Q: The target is the lipoprotein carrier LolA from Ichthyobacterium seriolicida: MRFFCYLLLFTHLVFAQKRSSRAKELLDGVSKNIESFENITLNFRIQHISENFEKFESEGTIILKQNKYLLNFMESIQLFDGKKVYQIMDSEKEINISNHSHDNSSINPVNIFTLYKKGFETEMDIVQKVQKRLLQYIKLTPKKDINKEIDYILLAIEKEKIIPYKIIQINKNKSKTTIEITKFETNTELGKDTFSFDEKKYKDYFINRID

The starting binder is an antibody Fv: VH: EVQLQQSGPELVKPGASVKMSCKASGYTFKSFLIHWVKQKPGQGLEWIGYIFLFYGEAKYNEKFKGKATLTSDKSSSTAYMELSSLTSEDSAVYYCARISHRFYWGQGTLVTVSA VL: DIVMTQSPATLSVTPGDRVSLSCRASQSLSDDNHWYRQKSHESPRLLIKYASTLESGIPSRFSGSGSGSDFTLSINSVEPEDVGVYYCQNLRTNPYTFGSGTKLEIK

Predicted structure:
């Protein structure tokens, strides 16, 4: 009886370590695959449901190359040239300029490929078939002190292409943020100045310099 | 038809905290900065800080660090300010504002701190 | 912190007068100086942005001038509706301080 209980505990530990090891291996593969692309253009949907069940929904596009990005979201353009972030709001003739990227502690459109790399314990979760896609879920549980707001994150990986398909953040207050990739293109032809801020184009704009 | 609608007046006791709201409507507001400004009765304007509504990132006048806490709710396009450890010096009208090419000011929230 | 010094503190005038309100910054703002009028029991209203650009919907009798650290708001011919407190503001660097205000009164 006692030896049988120890065998059950031992087998549960081995399976838990195997799930964690496989999750890390898969995430390393995803990171390697994403980094292999010269550039990425994607469309996304975002949904946030507050603890009071109020819903925010939106969509946008992002072009990624190395550490640079061009985001079209919420009727504004956010450009990161590797050094500064420019948020351009044409309808208001307004630009916010900052020396660093915003918020990297919770999921948002600009960190969908980077948030999960650091500060989480990982384990394999369910497999789900959606139409013609097989999705492998990975559960990410924050290590202490990374973010007191997050309960866990579910990352859905499309198994055949080894790319992220969906990211779901569940908070301790039961609010929920979902980002779903609706189009994923790689290595498209980009203009030489795609990630460059052109001051001359915006000479009549109101500039907020925020450090 | 752009509006910044602030919560109603507050009567509070010394040592307590108060939280007020600023709801934006009429356009895509979530990418904007919301500024907060204090005005004591019969006195001038003091800049408290600002917040990015969508990202929740705030910057403060050093004078108000520890006194004011700025937060936001992206689902409802609402910015919040909480004032802590209230004293009679905190009795004022508090404005939220968008300060850009078009300047929009809320109607103000009166906070009265009284024993 | 940038200190915004306004003068005079109070200005009593007759309708039709030309007036000038002064604002001096303790450091250069380049042109990041903005002017507001606050009428009794109202929120502030922008008059001039970037030291000299008239806001849409503001009467042409208002004008702004200056750069660096010395700024002036001018009213070419004061009208009774111009009564209120006028504030200048630094939007160059945090904290985005306001001046102490100039109260404009009609005699």
């Amino acid at each position: 009886m006692r030896f049988f209980c120890y065998l059950l505990l031992f087998t549960h530990l081995v399976f838990a370590q195997k799930r964690s090891s496989r999750a890390k291996e898969l995430l390393d593969g995803v990171s390697k695959n994403i980094e292999s692309f010269e550039n990425i253009t994607l469309n996304f949907r975002i949904q946030h449901i507050s603890e009071n069940f109020e819903k925010f929904e939106s969509e946008g596009t992002i072009i990624l190359k190395q550490n640079k990005y061009l985001l079209n979201f919420m009727e504004s353009i956010q450009l990161f040239d590797g050094k500064k972030v420019y948020q351009i709001m044409d309808s208001e003739k307004e630009i916010n300029i900052s020396n660093h990227s915003h918020d990297n502690s919770s999921i948002n459109p600009v960190n969908i490929f980077t948030l999960y790399k650091k500060g989480f314990e990982t384990e394999m979760d369910i497999v789900q078939k959606v139409q013609k896609r097989l999705l492998q879920y990975i559960k990410l549980t924050p290590k202490k002190d990374i973010n007191k707001e997050i309960d866990y994150i579910l990352l859905a990986i499309e198994k055949e292409k080894i790319i992220p398909y969906k990211i779901i953040q569940i908070n301790k207050n039961k609010s929920k943020t979902t980002i779903e990739i609706t189009k994923f293109e790689t290595n498209t032809e980009l203009g030489k100045d795609t990630f460059s801020f052109d001051e001359k184009k915006y000479k009549d704009y109101f500039i907020n310099r925020i450090d | 038809e752009v509006q910044l609608q602030q919560s109603g007046p507050e009567l509070v006791k010394p040592g307590a905290s108060v939280k007020m709201s600023c709801k934006a409507s009429g356009y895509t507001f979530k990418s904007f900065l919301i500024h907060w400004v204090k005005q004591k009765p019969g006195q001038g304007l003091e800049w408290i800080g600002y917040i990015f509504l969508f990202y929740g990132e705030a910057k403060y006048n050093e004078k108000f660090k520890g006194k004011a806490t700025l937060t936001s709710d992206k689902s409802s396009s609402t910015a919040y300010m909480e004032l802590s450890s209230l004293t009679s010096e905190d009795s004022a009208v508090y404005y939220c504002a968008r300060i850009s090419h078009r300047f929009y000011w809320g109607q103000g929230t009166l906070v009265t701190v009284s024993a | 912190d940038i200190v915004m010094t306004q003068s005079p503190a109070t200005l009593s005038v007759t309708p039709g007068d030309r007036v000038s309100l002064s604002c001096r910054a303790s450091q250069s703002l380049s042109d990041d100086n903005h002017w507001y009028r606050q009428k009794s029991h109202e929120s502030p209203r922008l008059l001039i942005k970037y030291a000299s650009t008239l806001e849409s919907g503001i009467p042409s009798r208002f004008s702004g001038s200056g750069s660096g650290s010395d700024f002036t708001l001018s009213i070419n011919s004061v009208e009774p509706e111009d009564v209120g407190v006028y504030y200048c503001q630094n939007l160059r660097t945090n904290p985005y301080t306001f001046g102490s205000g100039t109260k404009l009164e009609i005699k």

Where does it sit?

A: Mostly on LolA's strands, spanning nonpolar F56, F73 and M74, polar Q87, acidic E92 and E94, and C-terminal F206 and I210. Target residues have no prefix, while H: and L: mark the antibody's heavy and light chains, each numbered sequentially. All structures and outcomes here are model predictions, not experimental results. Each candidate is compared with the template, the best design so far.

Q: What does H:Y55R do in CDR-H2?

A: Predicted affinity is much lower. The tyrosine hydrogen-bonds to Q78 and rests against H102, but with arginine the complex cannot be modelled reliably. A flexible, charged chain may be a poor substitute for the ring.

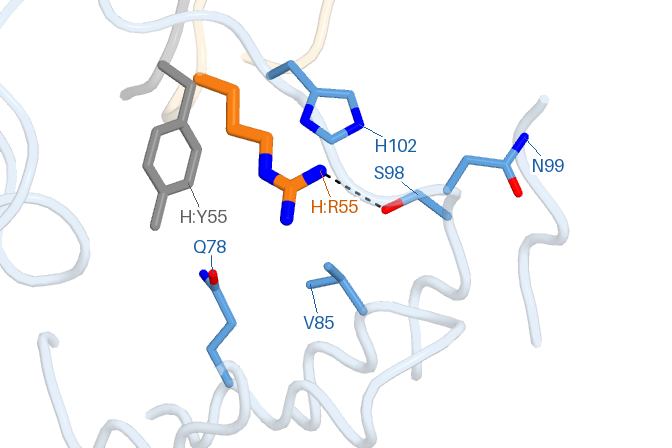
H:Y55R near target Q78 and H102, with the old side chain gray, the new one orange and target residues blue. Only one of the repeated predictions is pictured each time, with dashes for its possible hydrogen bonds; the description keeps to bonds found in a majority of the models.

Q: And H:L33F, in CDR-H1?

A: It gives lower predicted affinity. Leucine lies against I210, while the phenylalanine candidate has no dependable placement. Crowding by the larger ring is one possibility.

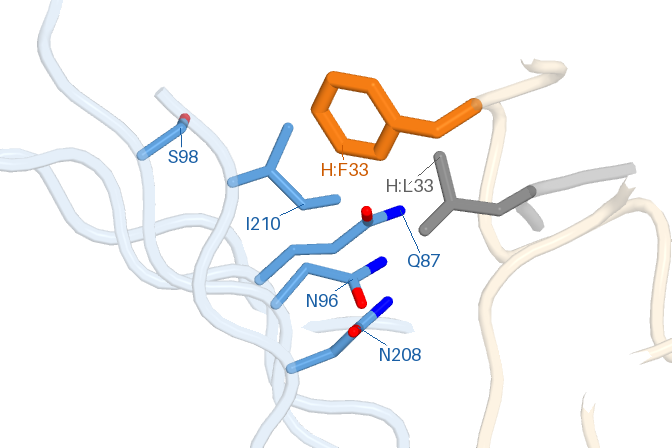
H:L33F with target N96, N208 and I210.

Q: What about H:S100G in CDR-H3?

A: Predicted affinity is much higher, and this becomes the template. Serine's hydrogen bond to E94 goes, and glycine only brushes E94, F206 and N208. Neighboring H:H101 now meets E92 and bonds to E94 through its backbone, although H:F32 leaves M89 and E92. Glycine's small size and flexibility may let the loop settle better.

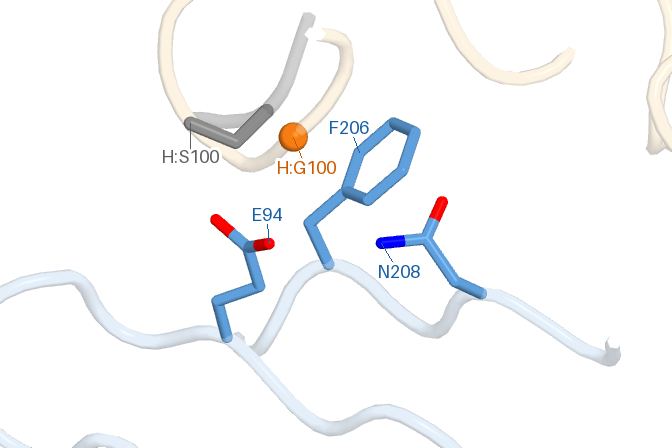
H:S100G with target E94, F206 and N208.

Q: How does H:K30R/H:R98Q/H:G100L fare?

A: Its predicted affinity is far lower. In the template, H:K30 touches F56 and H:R98 forms a salt bridge with E94, but this candidate yields no trustworthy pose. Losing that charge or adding bulk at H:100 could hurt, though the substitutions cannot be separated.

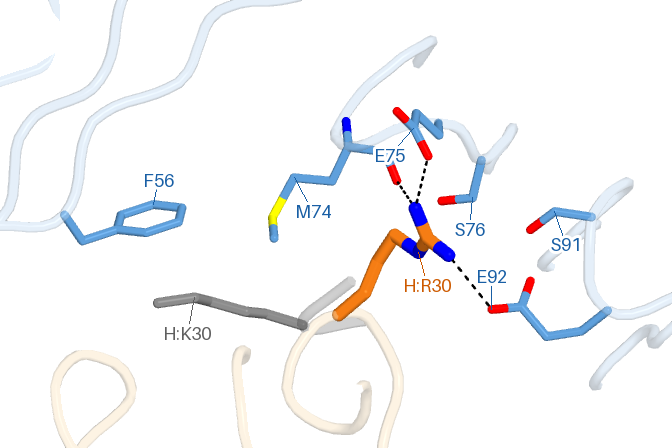
H:K30R with target F56, M74 and E75.

Q: What happens with H:Y55E?

A: Predicted affinity drops sharply. Tyrosine bonds to Q78 and, in this template, lies against N108. Glutamate merely grazes Q87, and H:H101 loses E92. Both charges have now fared poorly here, suggesting that the ring matters.

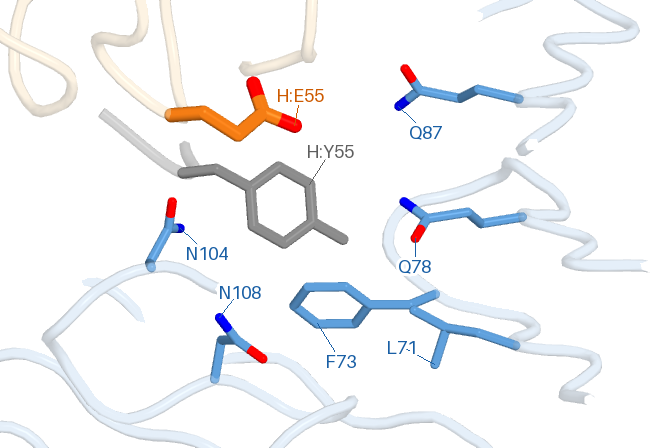
H:Y55E with target Q78, Q87 and N108.

Q: And H:Y55T/H:I99L?

A: The pair has much lower predicted affinity. No reliable pose remains to compare with H:Y55's contacts, or with H:I99's packing against F206 and backbone hydrogen bond to N208. Losing the ring is a plausible cause, but this candidate does not isolate it.

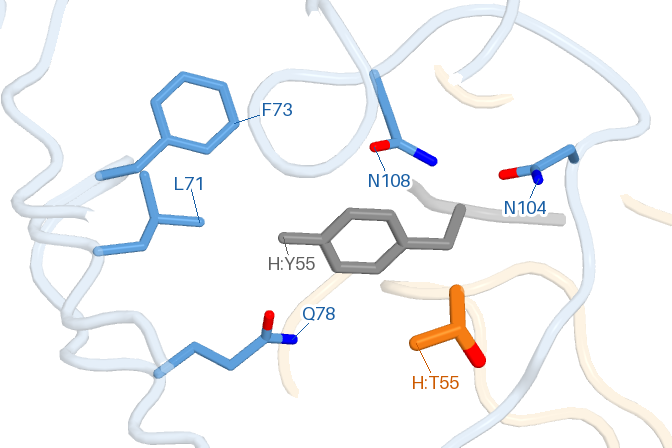
H:Y55T with target F73, Q78 and N108.

Q: What comes of H:E57T/H:H101Y?

A: Predicted affinity is far lower. Glutamate's hydrogen bond to H102 gives way to a faint threonine contact with D103. H:Y101 keeps histidine's contacts with E92, K93 and E94 and adds F206, while H:F32 regains M89. These contacts do not readily explain so large a drop.

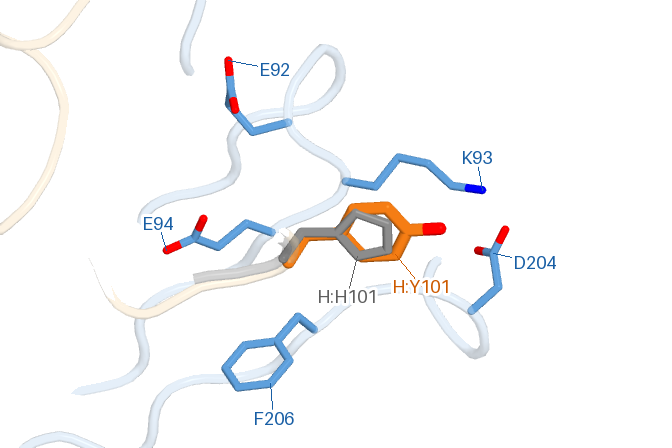
H:H101Y with target E92, K93, E94 and F206.

Q: What about H:I99L alone?

A: Predicted affinity is about the same, so the template stays. Leucine loses isoleucine's hold on F206 and N208. Perhaps in compensation, H:Y50 bonds to the D211 backbone, while H:H101 trades its earlier contacts for packing and a different hydrogen bond at E94. This points to H:Y55T as the likelier problem in the earlier pair.

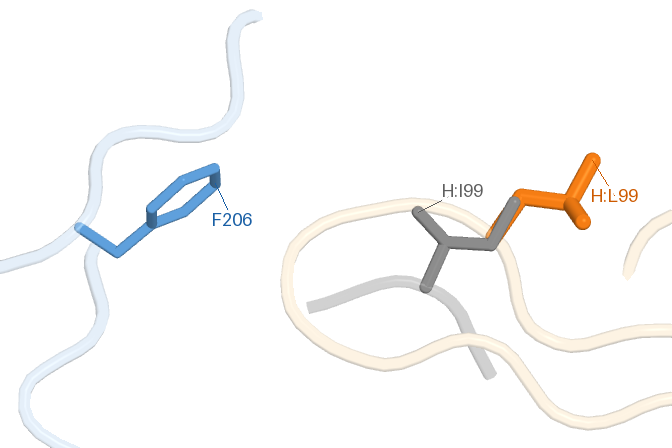
H:I99L with target F206.

Q: How does H:S31G do in CDR-H1?

A: Predicted affinity is higher, making this the template. Serine hydrogen-bonds to Q87, and glycine does so through its backbone, while H:H101 loses its contact with E92. The hydroxyl seems dispensable, and removing it may ease the backbone's approach.

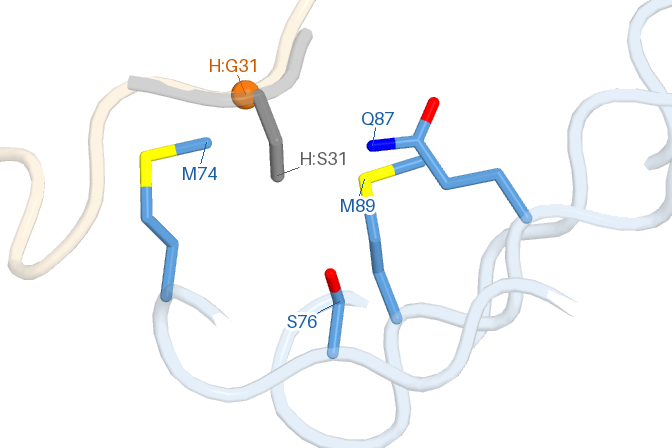
H:S31G with target Q87 and M89.

Q: And L:R92Y, in CDR-L3?

A: It leaves predicted affinity essentially unchanged and is not kept. Arginine sits near the likewise positive R209, which tyrosine scarcely reaches, and H:F52 picks up H102. Any repulsion at this spot apparently costs little.

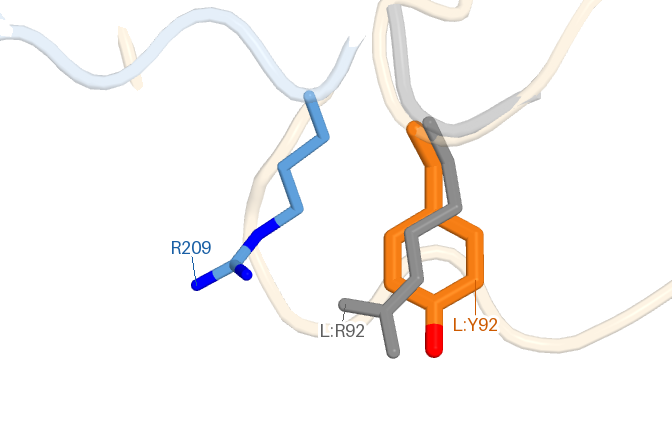
L:R92Y with target R209.

Q: What does H:Y27D/H:F29Y/H:Y55R do?

A: Predicted affinity falls steeply. H:D27 loses tyrosine's slight contact with E92, while H:Y29 keeps M89 and adds E92 and a hydrogen bond to E94. H:R55 gives up N108 and hardly reaches Q87. Despite gains elsewhere, H:F54 comes away from F56, F73 and M74. That lost nonpolar packing may be costly, and H:Y55R was already unfavorable alone.

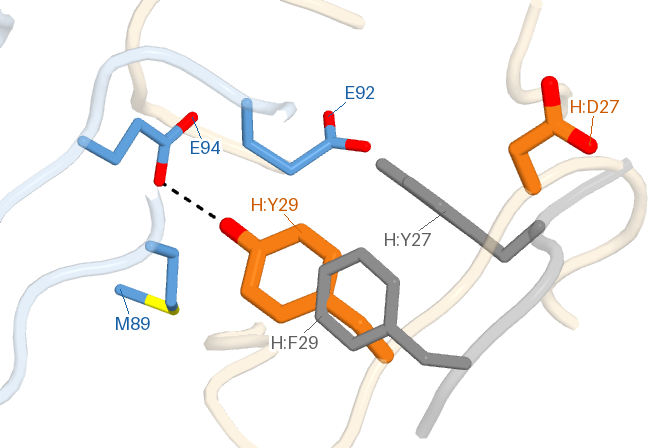
H:F29Y and H:Y27D with target M89, E92 and E94, the old binder overlaid on the new pose.

Q: What about H:G31L/H:I99L/H:G100A?

A: There is little change in predicted affinity, and the template stands. H:L31 swaps the Q87 hydrogen bond for packing against M74 and M89, H:L99 lets go of F206 and N208, and H:A100 settles against N208. H:Y50 gains a bond to the D211 backbone, while L:Y50 loses one to the I207 backbone. Gains and losses may cancel.

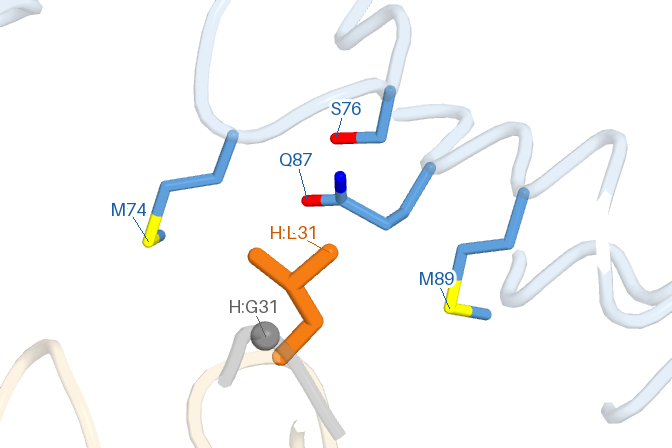
H:G31L with target M74, Q87 and M89.

Q: How does L:N94S/L:Y96F fare in CDR-L3?

A: Predicted affinity is higher, and both substitutions enter the template. Asparagine had no lasting contact, whereas serine hydrogen-bonds to the D211 backbone. Phenylalanine loses tyrosine's bond to the R209 backbone and just skims R209 and I210. The pair may suit LolA's tail better, but neither can be credited alone.

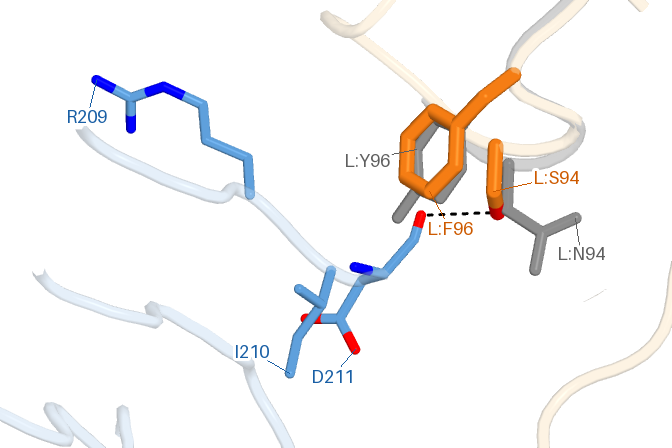
L:Y96F and L:N94S with target R209, I210 and D211.

Q: And H:Y50S/H:E57F/L:Y50S?

A: This candidate has higher predicted affinity and takes over as template. The serines give up the tyrosines' backbone hydrogen bonds to I210 and I207 and most of their packing on I210 and F206, and L:S94 loses D211. H:F57 lies against target H100, where glutamate only grazed S101. H:F29 gains F56, and H:K30 moves from F56 to a salt bridge with E75. Trimming the rings may let the Fv reseat, though each substitution's share is unknown.

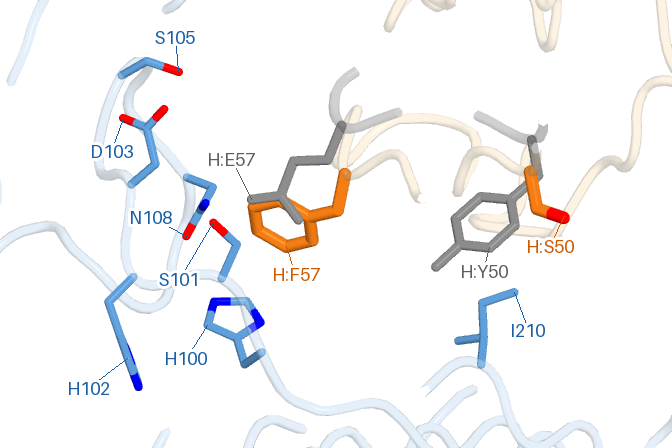
H:E57F and H:Y50S with target H100, S101 and I210.

Q: What happens with H:Y55W/L:S50T?

A: Predicted affinity holds about level, so neither is kept. H:Y55 now rests on F73 and M74, and tryptophan extends this to L71, N108, P109 and V110. Threonine, like serine, scarcely meets F206. Elsewhere contacts shift both ways, with H:L33 losing N96 and H:F52 losing Q87. A larger aromatic appears tolerated, without net benefit in this pair.

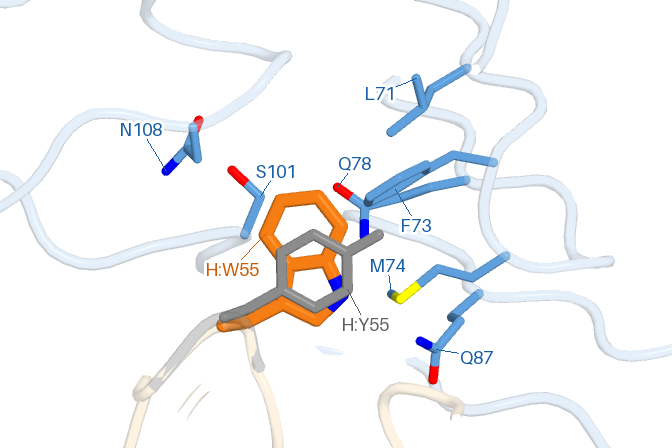
H:Y55W with target L71, F73, M74 and N108.

Q: Which design is best overall?

A: The one carrying H:S31G/H:Y50S/H:E57F/H:S100G/L:Y50S/L:N94S/L:Y96F, with a confidently modelled interface and much higher predicted affinity than the start: VH: EVQLQQSGPELVKPGASVKMSCKASGYTFKGFLIHWVKQKPGQGLEWIGSIFLFYGFAKYNEKFKGKATLTSDKSSSTAYMELSSLTSEDSAVYYCARIGHRFYWGQGTLVTVSA VL: DIVMTQSPATLSVTPGDRVSLSCRASQSLSDDNHWYRQKSHESPRLLIKSASTLESGIPSRFSGSGSGSDFTLSINSVEPEDVGVYYCQNLRTSPFTFGSGTKLEIK

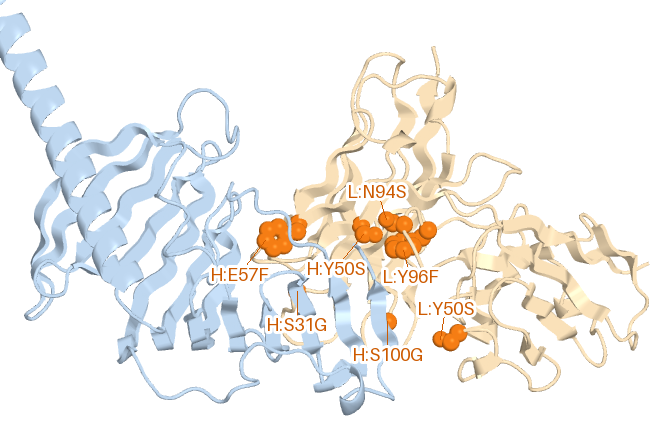
The final complex, with the target pale blue, the binder pale orange and side chains that differ from the start as orange spheres.

Q: What does this target want from a binder?

A: The predictions favor aromatic side chains over the nonpolar patch around F56, F73 and M74, supplied by H:F29, H:F54 and H:Y55. Positive H:K30 and H:R98 pair with acidic E75, E92 and E94. H:I99, H:F103 and L:H34 cover F206, while H:F52 and L:F96 meet I210.

Glycine is favored at H:100 and, less strongly, at H:31, whose backbone bonds to Q87. Serines at H:50 and L:50 with H:F57 are favored as a group, as is L:S94 with L:F96.

The predictions argue against charged or small side chains at H:55 and phenylalanine at H:33. H:K30R/H:R98Q/H:G100L and H:E57T/H:H101Y are also combinations to avoid, and extra contacts alone do not ensure higher predicted affinity.